Antibody substitutions against an Acidobacteriota cupin

The starting design is an antibody Fv that sits against a cupin type-2 domain-containing protein from unclassified Acidobacteriota, mainly through its heavy-chain loops.

Target: MMLLMRIDRWDVRRDGPLSEAALQRKLQALGYQVTARTYSSGSASPTCTDSKERIEAVVHGLVKVSIDGEAAILTAGDVVYVPRGAVRRVEVVGTNSAHCLEAVYQTDEDEVA

Starting design: VH: QVQLVQSGAEVKKPGSSVKVSCKASGGFFFHQRISWVRQAPGQGLEWMGWIRMVNGRANYAQKFQGRVIITADESSNTAYMELNSLKSEDTAVYYCAKIHFYLPDQSKSNSIYVFDIWGQGTMVTVSS VL: DIVLTQTPLSLPVSLGDQASISCRSSQSLVLSDGSDGLHWYLQKPGQSPKLLIYKASNRESGVPDRFSGSGSGTDFTLKISRVEAEDLGVYFCSQGRSRKWFTFGAGTKLELK

Predicted complex (target, then binder):
């Protein structure tokens, strides 16, 4: 089974005006610890995996996000889920920098009922 | 804003099962954690379990372990709660509720869960 | 399990009265940042519960300032400075940590005399 990229898009009528603070609050309310990251034009993250689930979210700019061999172009207000252990890479597209929020799921999947 | 709409009331016989649905709208749903809480007539609230929509992983209150199954259908943005081997004491209103986290810092003790959005409730009556 | 004990179970009032509802926890609810993980919900007649107060004293958005929460550790109080008709219903205290423990008090019914 091929994992489909799970992308959610900010909708101003639903979510209100887009801002870094608003996007951060939304992700925090979902249980994520959020940090900001700015990518210089022409840069890319290392290809990596993580033991924790993540979200990559775009505040402004244009990035290509690759997850386990699938890729999508994201722009302001786009949010993509990165499963635990997935192979991930983020690349800036075009000539401008990109400002992103990187969210790490911080809780309790390690707790077994 | 997220809205949760539940399936309609059900009348069941002892020993049978019930499956209640909870359909979410309003976006970002597959990131959500959905809890199930029940309320017997004239009684308080009792937490049954939760599911993370995105990965289908469920956790159950110990009282319900082995009798309740919580599942999710991401394509329809719907969570389900199935309760098996029904008894008359399972007569209750069953609510789904969305979890909201208050995580102001990184401390493991600061993870706070509240139920900020609730479905309208589903009455399940178990009678002979 | 953490047990939450509410008193009184029934609180008859006249409109305009002050009301005070107590919640006692069997264990301390103090978090590492010094705040308390005790929350209040109101269930109006015929409706589902709604979040009123979180972390002992913080009003949820849209909650009138006549509602106030106080207390710490094991003893918590919800106060209504002037009861209005829309405040009638059942009040529940609750606690919920990222672990598998969500518990509720038995409820306090605020009703007209």
């Amino acid at each position: 089974m091929m994992l489909l990229m799970r992308i959610d898009r900010w909708d101003v009528r639903r979510d209100g005006p887009l801002s870094e603070a608003a996007l951060q609050r939304k992700l925090q309310a979902l249980g994520y610890q959020v940090t900001a990251r700015t990518y210089s034009s022409g840069s890319a993250s290392p290809t990596c995996t993580d033991s924790k689930e993540r979200i990559e979210a775009v505040v402004h700019g244009l990035v290509k996000v690759s997850i386990d061999g699938e890729a999508a172009i994201l722009t302001a207000g786009d949010v993509v889920y990165v499963p635990r252990g997935a192979v991930r890479r983020v690349e800036v597209v075009g000539t401008n920098s990109a400002h992103c929020l990187e969210a790490v799921y911080q809780t309790d999947e390690d707790e077994v009922a | 804003q997220v809205q949760l709409v539940q399936s309609g009331a059900e009348v069941k016989k002892p020993g049978s099962s019930v499956k209640v649905s909870c359909k979410a709208s309003g976006g970002f749903f597959f990131h959500q954690r959905i809890s199930w809480v029940r309320q017997a007539p004239g009684q308080g609230l009792e937490w049954m379990g939760w599911i993370r929509m995105v990965n289908g992983r469920a956790n159950y209150a110990q009282k319900f372990q082995g009798r309740v199954i919580i599942t999710a259908d991401e394509s329809s943005n719907t969570a389900y709660m199935e309760l098996n081997s029904l008894k008359s004491e399972d007569t209750a209103v069953y609510y789904c509720a969305k979890i909201h986290f208050y995580l102001p810092d990184q401390s493991k003790s600061n993870s706070i869960y509240v139920f900020d959005i609730w479905g309208q409730g589903t009455m399940v009556t178990v009678s002979s | 399990d953490i047990v939450l004990t509410q008193t009184p179970l029934s609180l008859p009032v006249s409109l305009g009265d002050q009301a005070s509802i107590s919640c006692r926890s069997s264990q301390s609810l103090v978090l590492s940042d010094g705040s308390d993980g005790l929350h209040w919900y109101l269930q109006k007649p015929g409706q589902s519960p709604k979040l009123l107060i979180y972390k002992a004293s913080n009003r949820e958005s849209g909650v009138p300032d006549r509602f106030s929460g106080s207390g710490s550790g094991t003893d918590f109080t919800l106060k209504i400075s002037r009861v209005e008709a829309e405040d009638l219903g059942v009040y529940f205290c609750s606690q919920g940590r990222s672990r598998k423990w969500f518990t509720f008090g038995a409820g306090t019914k605020l009703e007209l005399k």

HC and LC mark the antibody's heavy and light chains, each numbered sequentially; unprefixed residues belong to the target. CDR-H1 lies against Arg6 to Asp8 and Leu30, CDR-H2 meets Tyr32 and Glu53, and CDR-H3 follows Ala29 to Gln33. All structures and binding effects here are computed and would need confirming by experiment. Each step modifies the reference, the best design so far.

Problem: What does HC R33T/R57N do in CDR-H1 and CDR-H2?

Solution: Predicted affinity rises. HC Thr33 gives up arginine's hydrogen bond to Tyr105 and salt bridge to Asp108, while HC Asn57 removes a positive charge near Arg84. The antibody shifts, and LC Arg99 now bonds to Tyr105. Relief of repulsion may help, though neither substitution is tested alone. This becomes the reference.

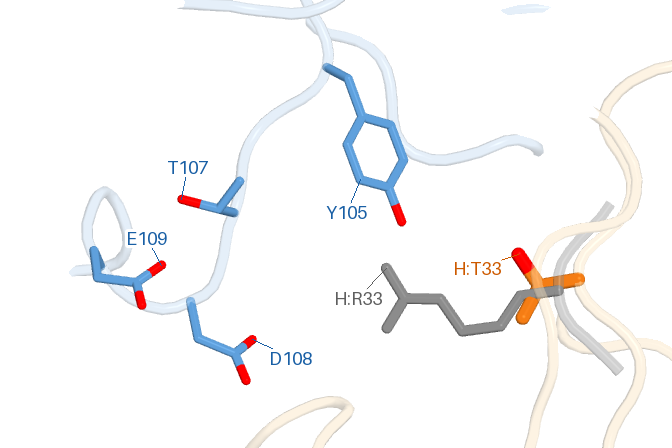
HC R33T near Tyr105 and Asp108, with the old side chain gray, the new one orange and target residues blue. These views use one predicted model apiece and draw its polar contacts as dashes; a bond that most other predictions lack is treated as absent in the text.

Problem: How does HC F28W fare in CDR-H1?

Solution: It outperforms the reference in silico. In the shifted pose, HC Phe28 only grazes Asp8 and Arg14. Tryptophan nestles against Asp8, Trp10, Leu23, Lys26 and Val79 and hydrogen-bonds to the Arg9 backbone. Its larger ring probably fills this partly hydrophobic patch better. It is carried forward.

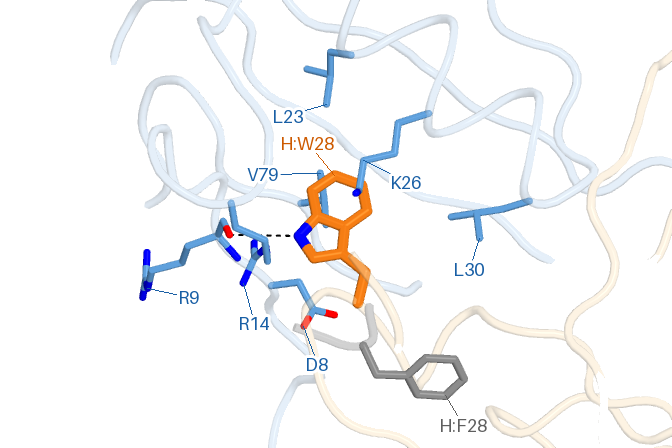
HC F28W among Asp8, Arg9, Leu23, Lys26 and Val79, with the old binder overlaid on the new pose.

Problem: What follows from HC W28Y/S109E, in CDR-H1 and CDR-H3?

Solution: The modelled interface deteriorates. HC Tyr28 loses tryptophan's packing and backbone bond, and HC Glu109 loses serine's faint contact with Glu111. The pose shifts. A smaller ring or an acid near the target's acidic tail could be responsible.

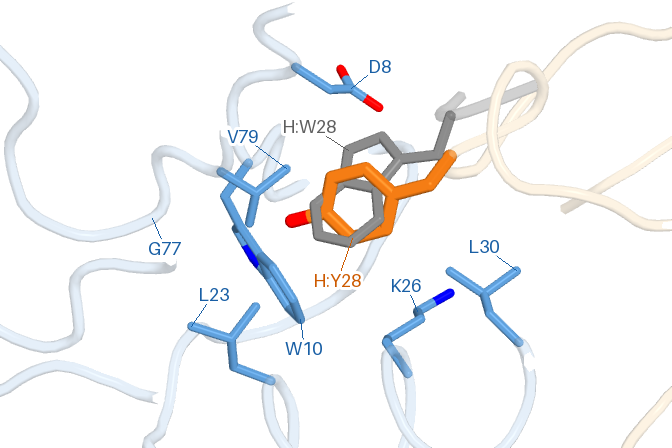
HC W28Y near Trp10, Leu23, Lys26 and Val79.

Problem: What about HC I99Y/K108Y, both in CDR-H3?

Solution: The pair is predicted to bind worse. Position 99 only brushes Ala29 either way. HC Tyr108 trades lysine's contact with Val112 for a hydrogen bond to Gln33 and packing against Gln106 and Asp110. However, HC Leu103 leaves Gly31 and Tyr32 for Gln28, so the gains may come at the loop's expense.

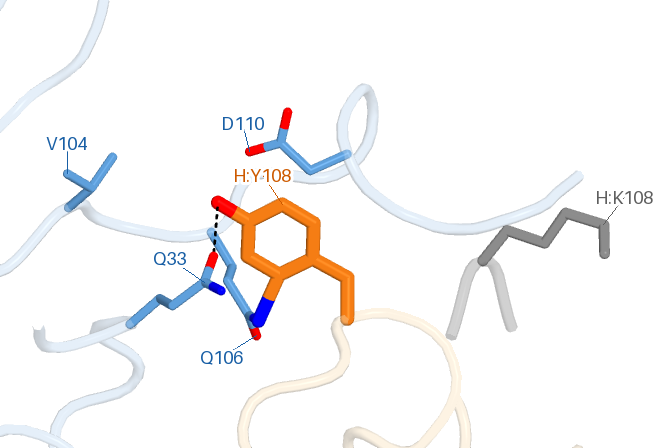
HC K108Y beside Gln33, Gln106 and Asp110, with the old binder overlaid on the new pose.

Problem: What does HC F101L do in CDR-H3?

Solution: Predicted affinity falls sharply. Leucine keeps the backbone hydrogen bond and packing with Ala29 but loses phenylalanine's contact with Leu30 and Gly31. The pose shifts, and HC Leu103 loses Gly31 and Tyr32. A broad, flat ring seems to suit this helix end, where glycine leaves the backbone exposed.

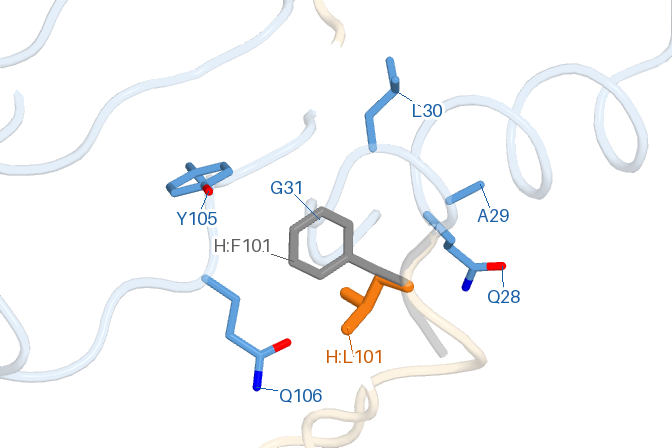
HC F101L beside Ala29, Leu30 and Gly31.

Problem: How does HC W28I/F101L/D105S fare together with LC R99N, in CDR-L3?

Solution: It underperforms heavily in silico. HC Ile28 retains only Lys26, HC Leu101 again misses Leu30, and HC Ser105 loses a light touch on Gln33. LC Asn99 forfeits arginine's bonds to Tyr105, Gln106 and Asp108. F101L is costly alone; the other shares cannot be separated.

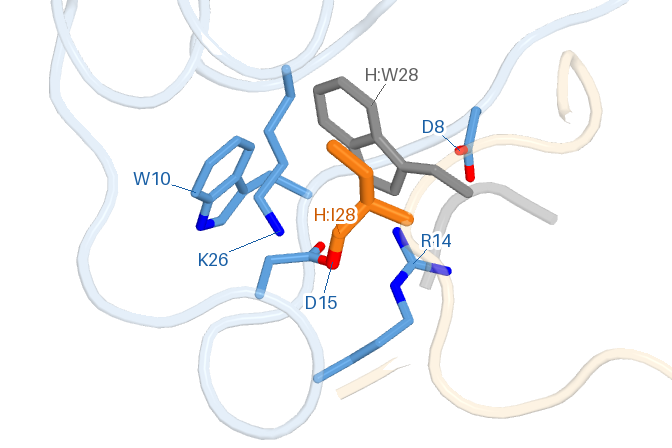
HC W28I near Asp8, Trp10 and Lys26, with the old binder overlaid on the new pose.

Problem: What results from HC F30L/F101I/S111A with LC S98N?

Solution: The design is predicted to bind worse. HC Ile101 holds Ala29 and Gly31 but misses Leu30, consistent with a preference for the ring. HC Ala111 lacks the hydroxyl that bonded to Glu111. HC position 30 and LC position 98 have little contact before or after.

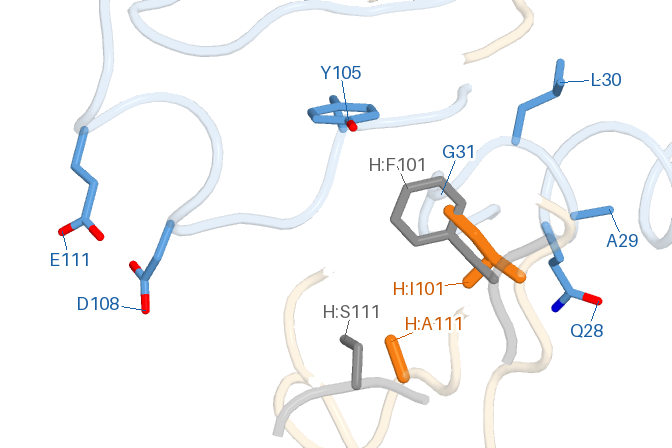
HC F101I/S111A with Ala29, Leu30, Gly31 and Glu111.

Problem: What does HC N55G do in CDR-H2?

Solution: The modelled interface deteriorates greatly. Asparagine's hydrogen bond to Glu53 disappears, and the antibody adopts a different pose. Glycine's flexibility may also unsettle the loop.

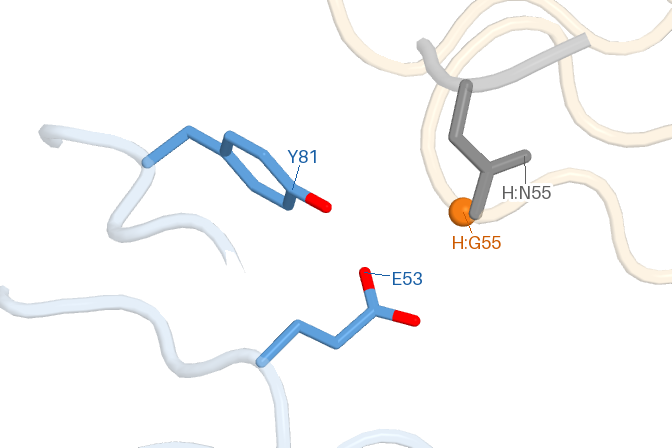
HC N55G beside Glu53 and Tyr81.

Problem: How does HC R52D/F101L/L103E/S111V fare, across CDR-H2 and CDR-H3?

Solution: Predicted affinity falls steeply. No reliable pose emerges, so the new contacts are unknown. In the reference, HC Arg52 pairs with Glu53 and bonds to Tyr32 and Tyr105; aspartate might instead repel Glu53. The other substitutions replace side chains that engage Ala29 to Gln33 and Glu111.

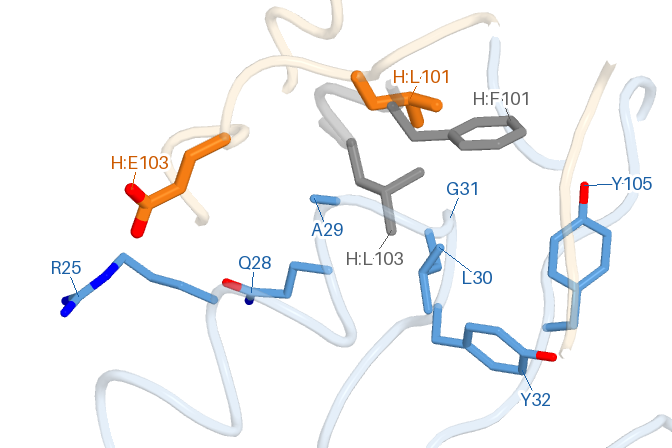
HC F101L/L103E near Ala29, Gly31 and Tyr32.

Problem: And HC R52L/L103S, in the same loops?

Solution: This is predicted to bind far worse, again without a trustworthy pose. Leucine cannot supply arginine's charge or hydrogen bonds, and serine offers less surface to Gly31, Tyr32 and Gln33. Either loss may matter.

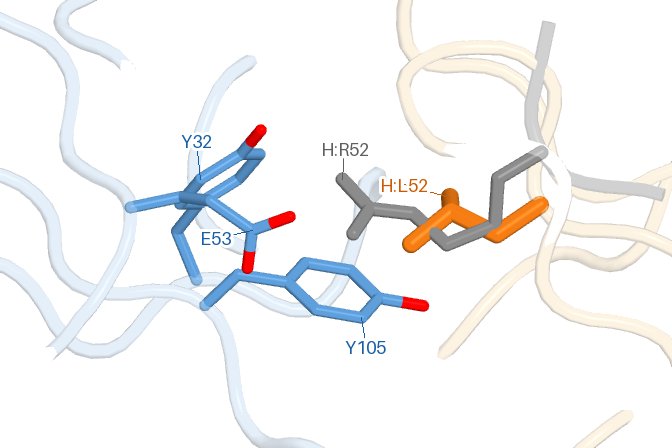
HC R52L with Tyr32, Glu53 and Tyr105.

Problem: What does HC V54K do in CDR-H2?

Solution: It underperforms in silico. Lysine keeps valine's contact with Tyr81 and adds a Tyr32 hydrogen bond and a Glu53 salt bridge. But the pose shifts, HC Arg52 loses its bond to Tyr32, and HC Asn55 loses Glu53. The newcomer apparently competes for partners already engaged.

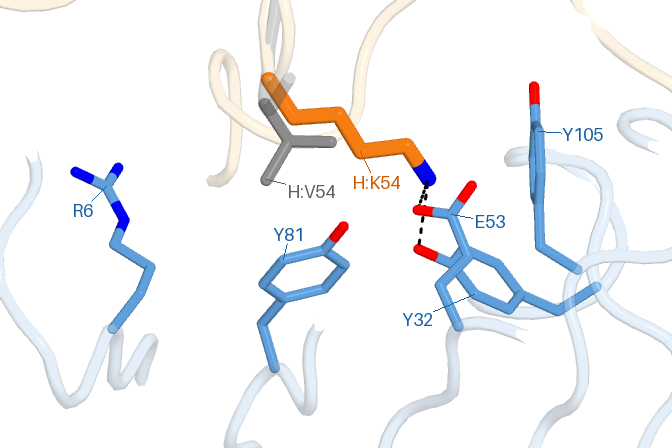
HC V54K beside Tyr32, Glu53 and Tyr81.

Problem: What about HC F30Y in CDR-H1?

Solution: Predicted affinity is essentially unchanged. Tyrosine rests against Arg6, which phenylalanine only skims, but the extra contact brings no clear benefit. The reference stays.

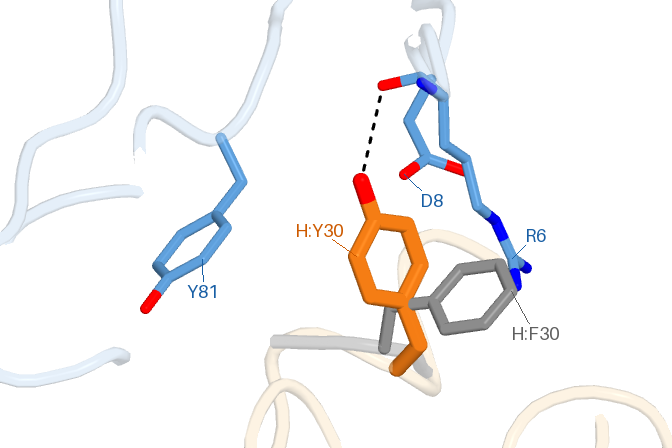
HC F30Y near Arg6 and Asp8.

Problem: What follows from HC G27D/R52Y/L103A/S109F, across all three heavy-chain loops?

Solution: The modelled interface deteriorates severely. HC Asp27 gains salt bridges to Arg14 and Lys26 but lies near Asp15, and HC Phe109 meets Glu111. HC Tyr52 keeps the Tyr32 bond and Tyr105 packing without pairing with Glu53, while HC Ala103 merely grazes Gln28. Losing arginine's charge is a plausible cause, though position 103 changes whenever position 52 does.

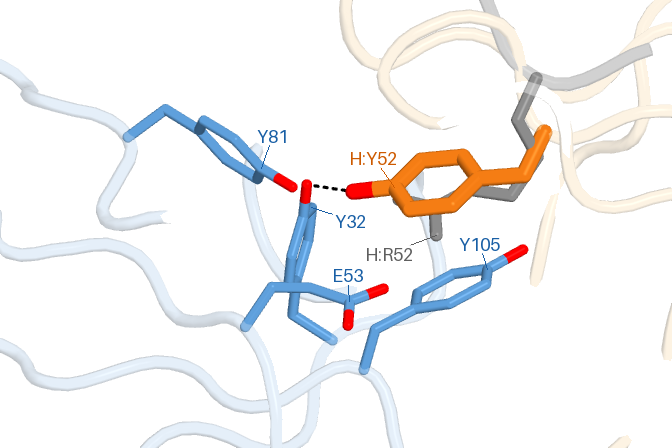
HC R52Y with Tyr32, Glu53 and Tyr105.

Problem: How does HC K108G/N110P/Y113F fare with LC R99M, all in the CDR3 loops?

Solution: It performs about the same in silico. The HC substitutions shed modest contacts with Asp108, Glu111 and Val112, and LC Met99 loses arginine's hydrogen bonds and Asp108 salt bridge. The contacts do not explain the tie; perhaps this tail contributes little. The reference stays.

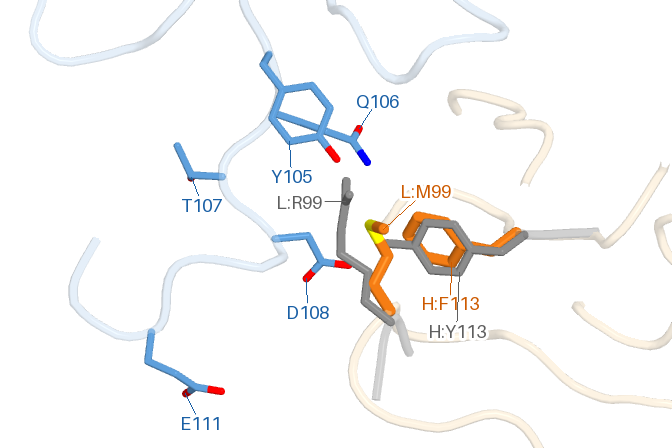
LC R99M and HC Y113F near Tyr105, Asp108 and Glu111.

Problem: What does HC H31L/L103T/S107P/K108G do in CDR-H1 and CDR-H3?

Solution: The modelled interface improves. HC Leu31 gives up histidine's bond to Asp8 but adds Tyr81 to its contacts with Leu30 and Ile55, a hydrophobic setting that should suit leucine. HC Thr103 keeps Tyr32 and hydrogen-bonds to the Gln28 backbone. HC Pro107 and Gly108 make little contact but may reshape the loop. Credit belongs to the set, which becomes the reference.

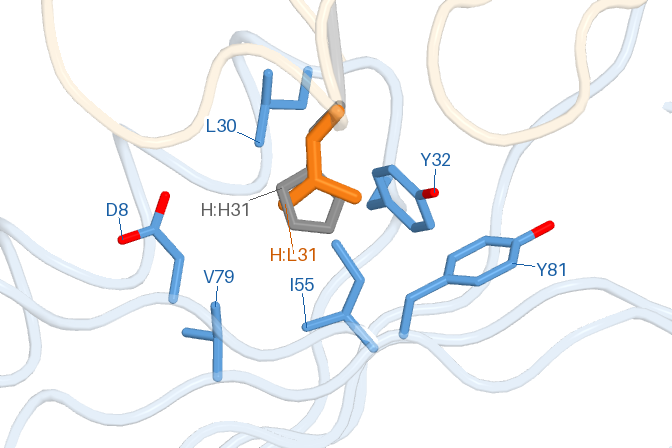
HC H31L among Leu30, Ile55 and Tyr81.

The best design overall carries HC F28W/H31L/R33T/R57N/L103T/S107P/K108G. It has a confidently modelled interface and is predicted to bind far better than the start.

Final design: VH: QVQLVQSGAEVKKPGSSVKVSCKASGGWFFLQTISWVRQAPGQGLEWMGWIRMVNGNANYAQKFQGRVIITADESSNTAYMELNSLKSEDTAVYYCAKIHFYTPDQPGSNSIYVFDIWGQGTMVTVSS VL: DIVLTQTPLSLPVSLGDQASISCRSSQSLVLSDGSDGLHWYLQKPGQSPKLLIYKASNRESGVPDRFSGSGSGTDFTLKISRVEAEDLGVYFCSQGRSRKWFTFGAGTKLELK

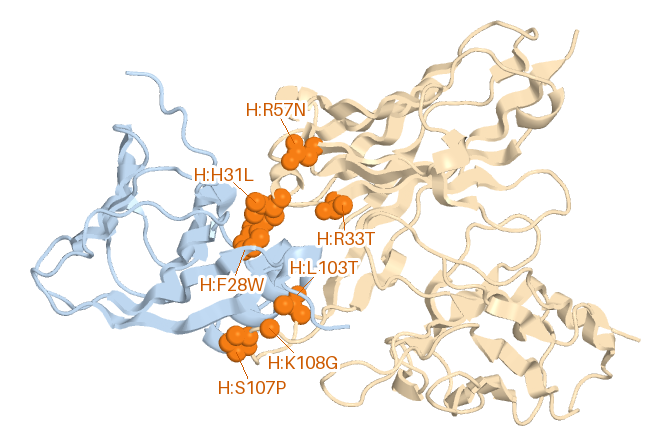
The final complex, with the target pale blue, the binder pale orange and side chains differing from the start as orange spheres.

The predictions favor tryptophan at HC 28 against Trp10, Leu23 and Val79, phenylalanine at HC 101 across Ala29 to Gly31, and asparagine over glycine at HC 55. On evidence from combined substitutions, they also favor arginine at HC 52 facing Glu53, leucine at HC 31, threonine at HC 103 and a neutral residue at HC 57. HC 30 accepts phenylalanine or tyrosine, and contacts with the acidic tail appear more negotiable. They disfavor shrinking the rings at HC 28 and 101, placing lysine at HC 54, and adding contacts that displace existing ones.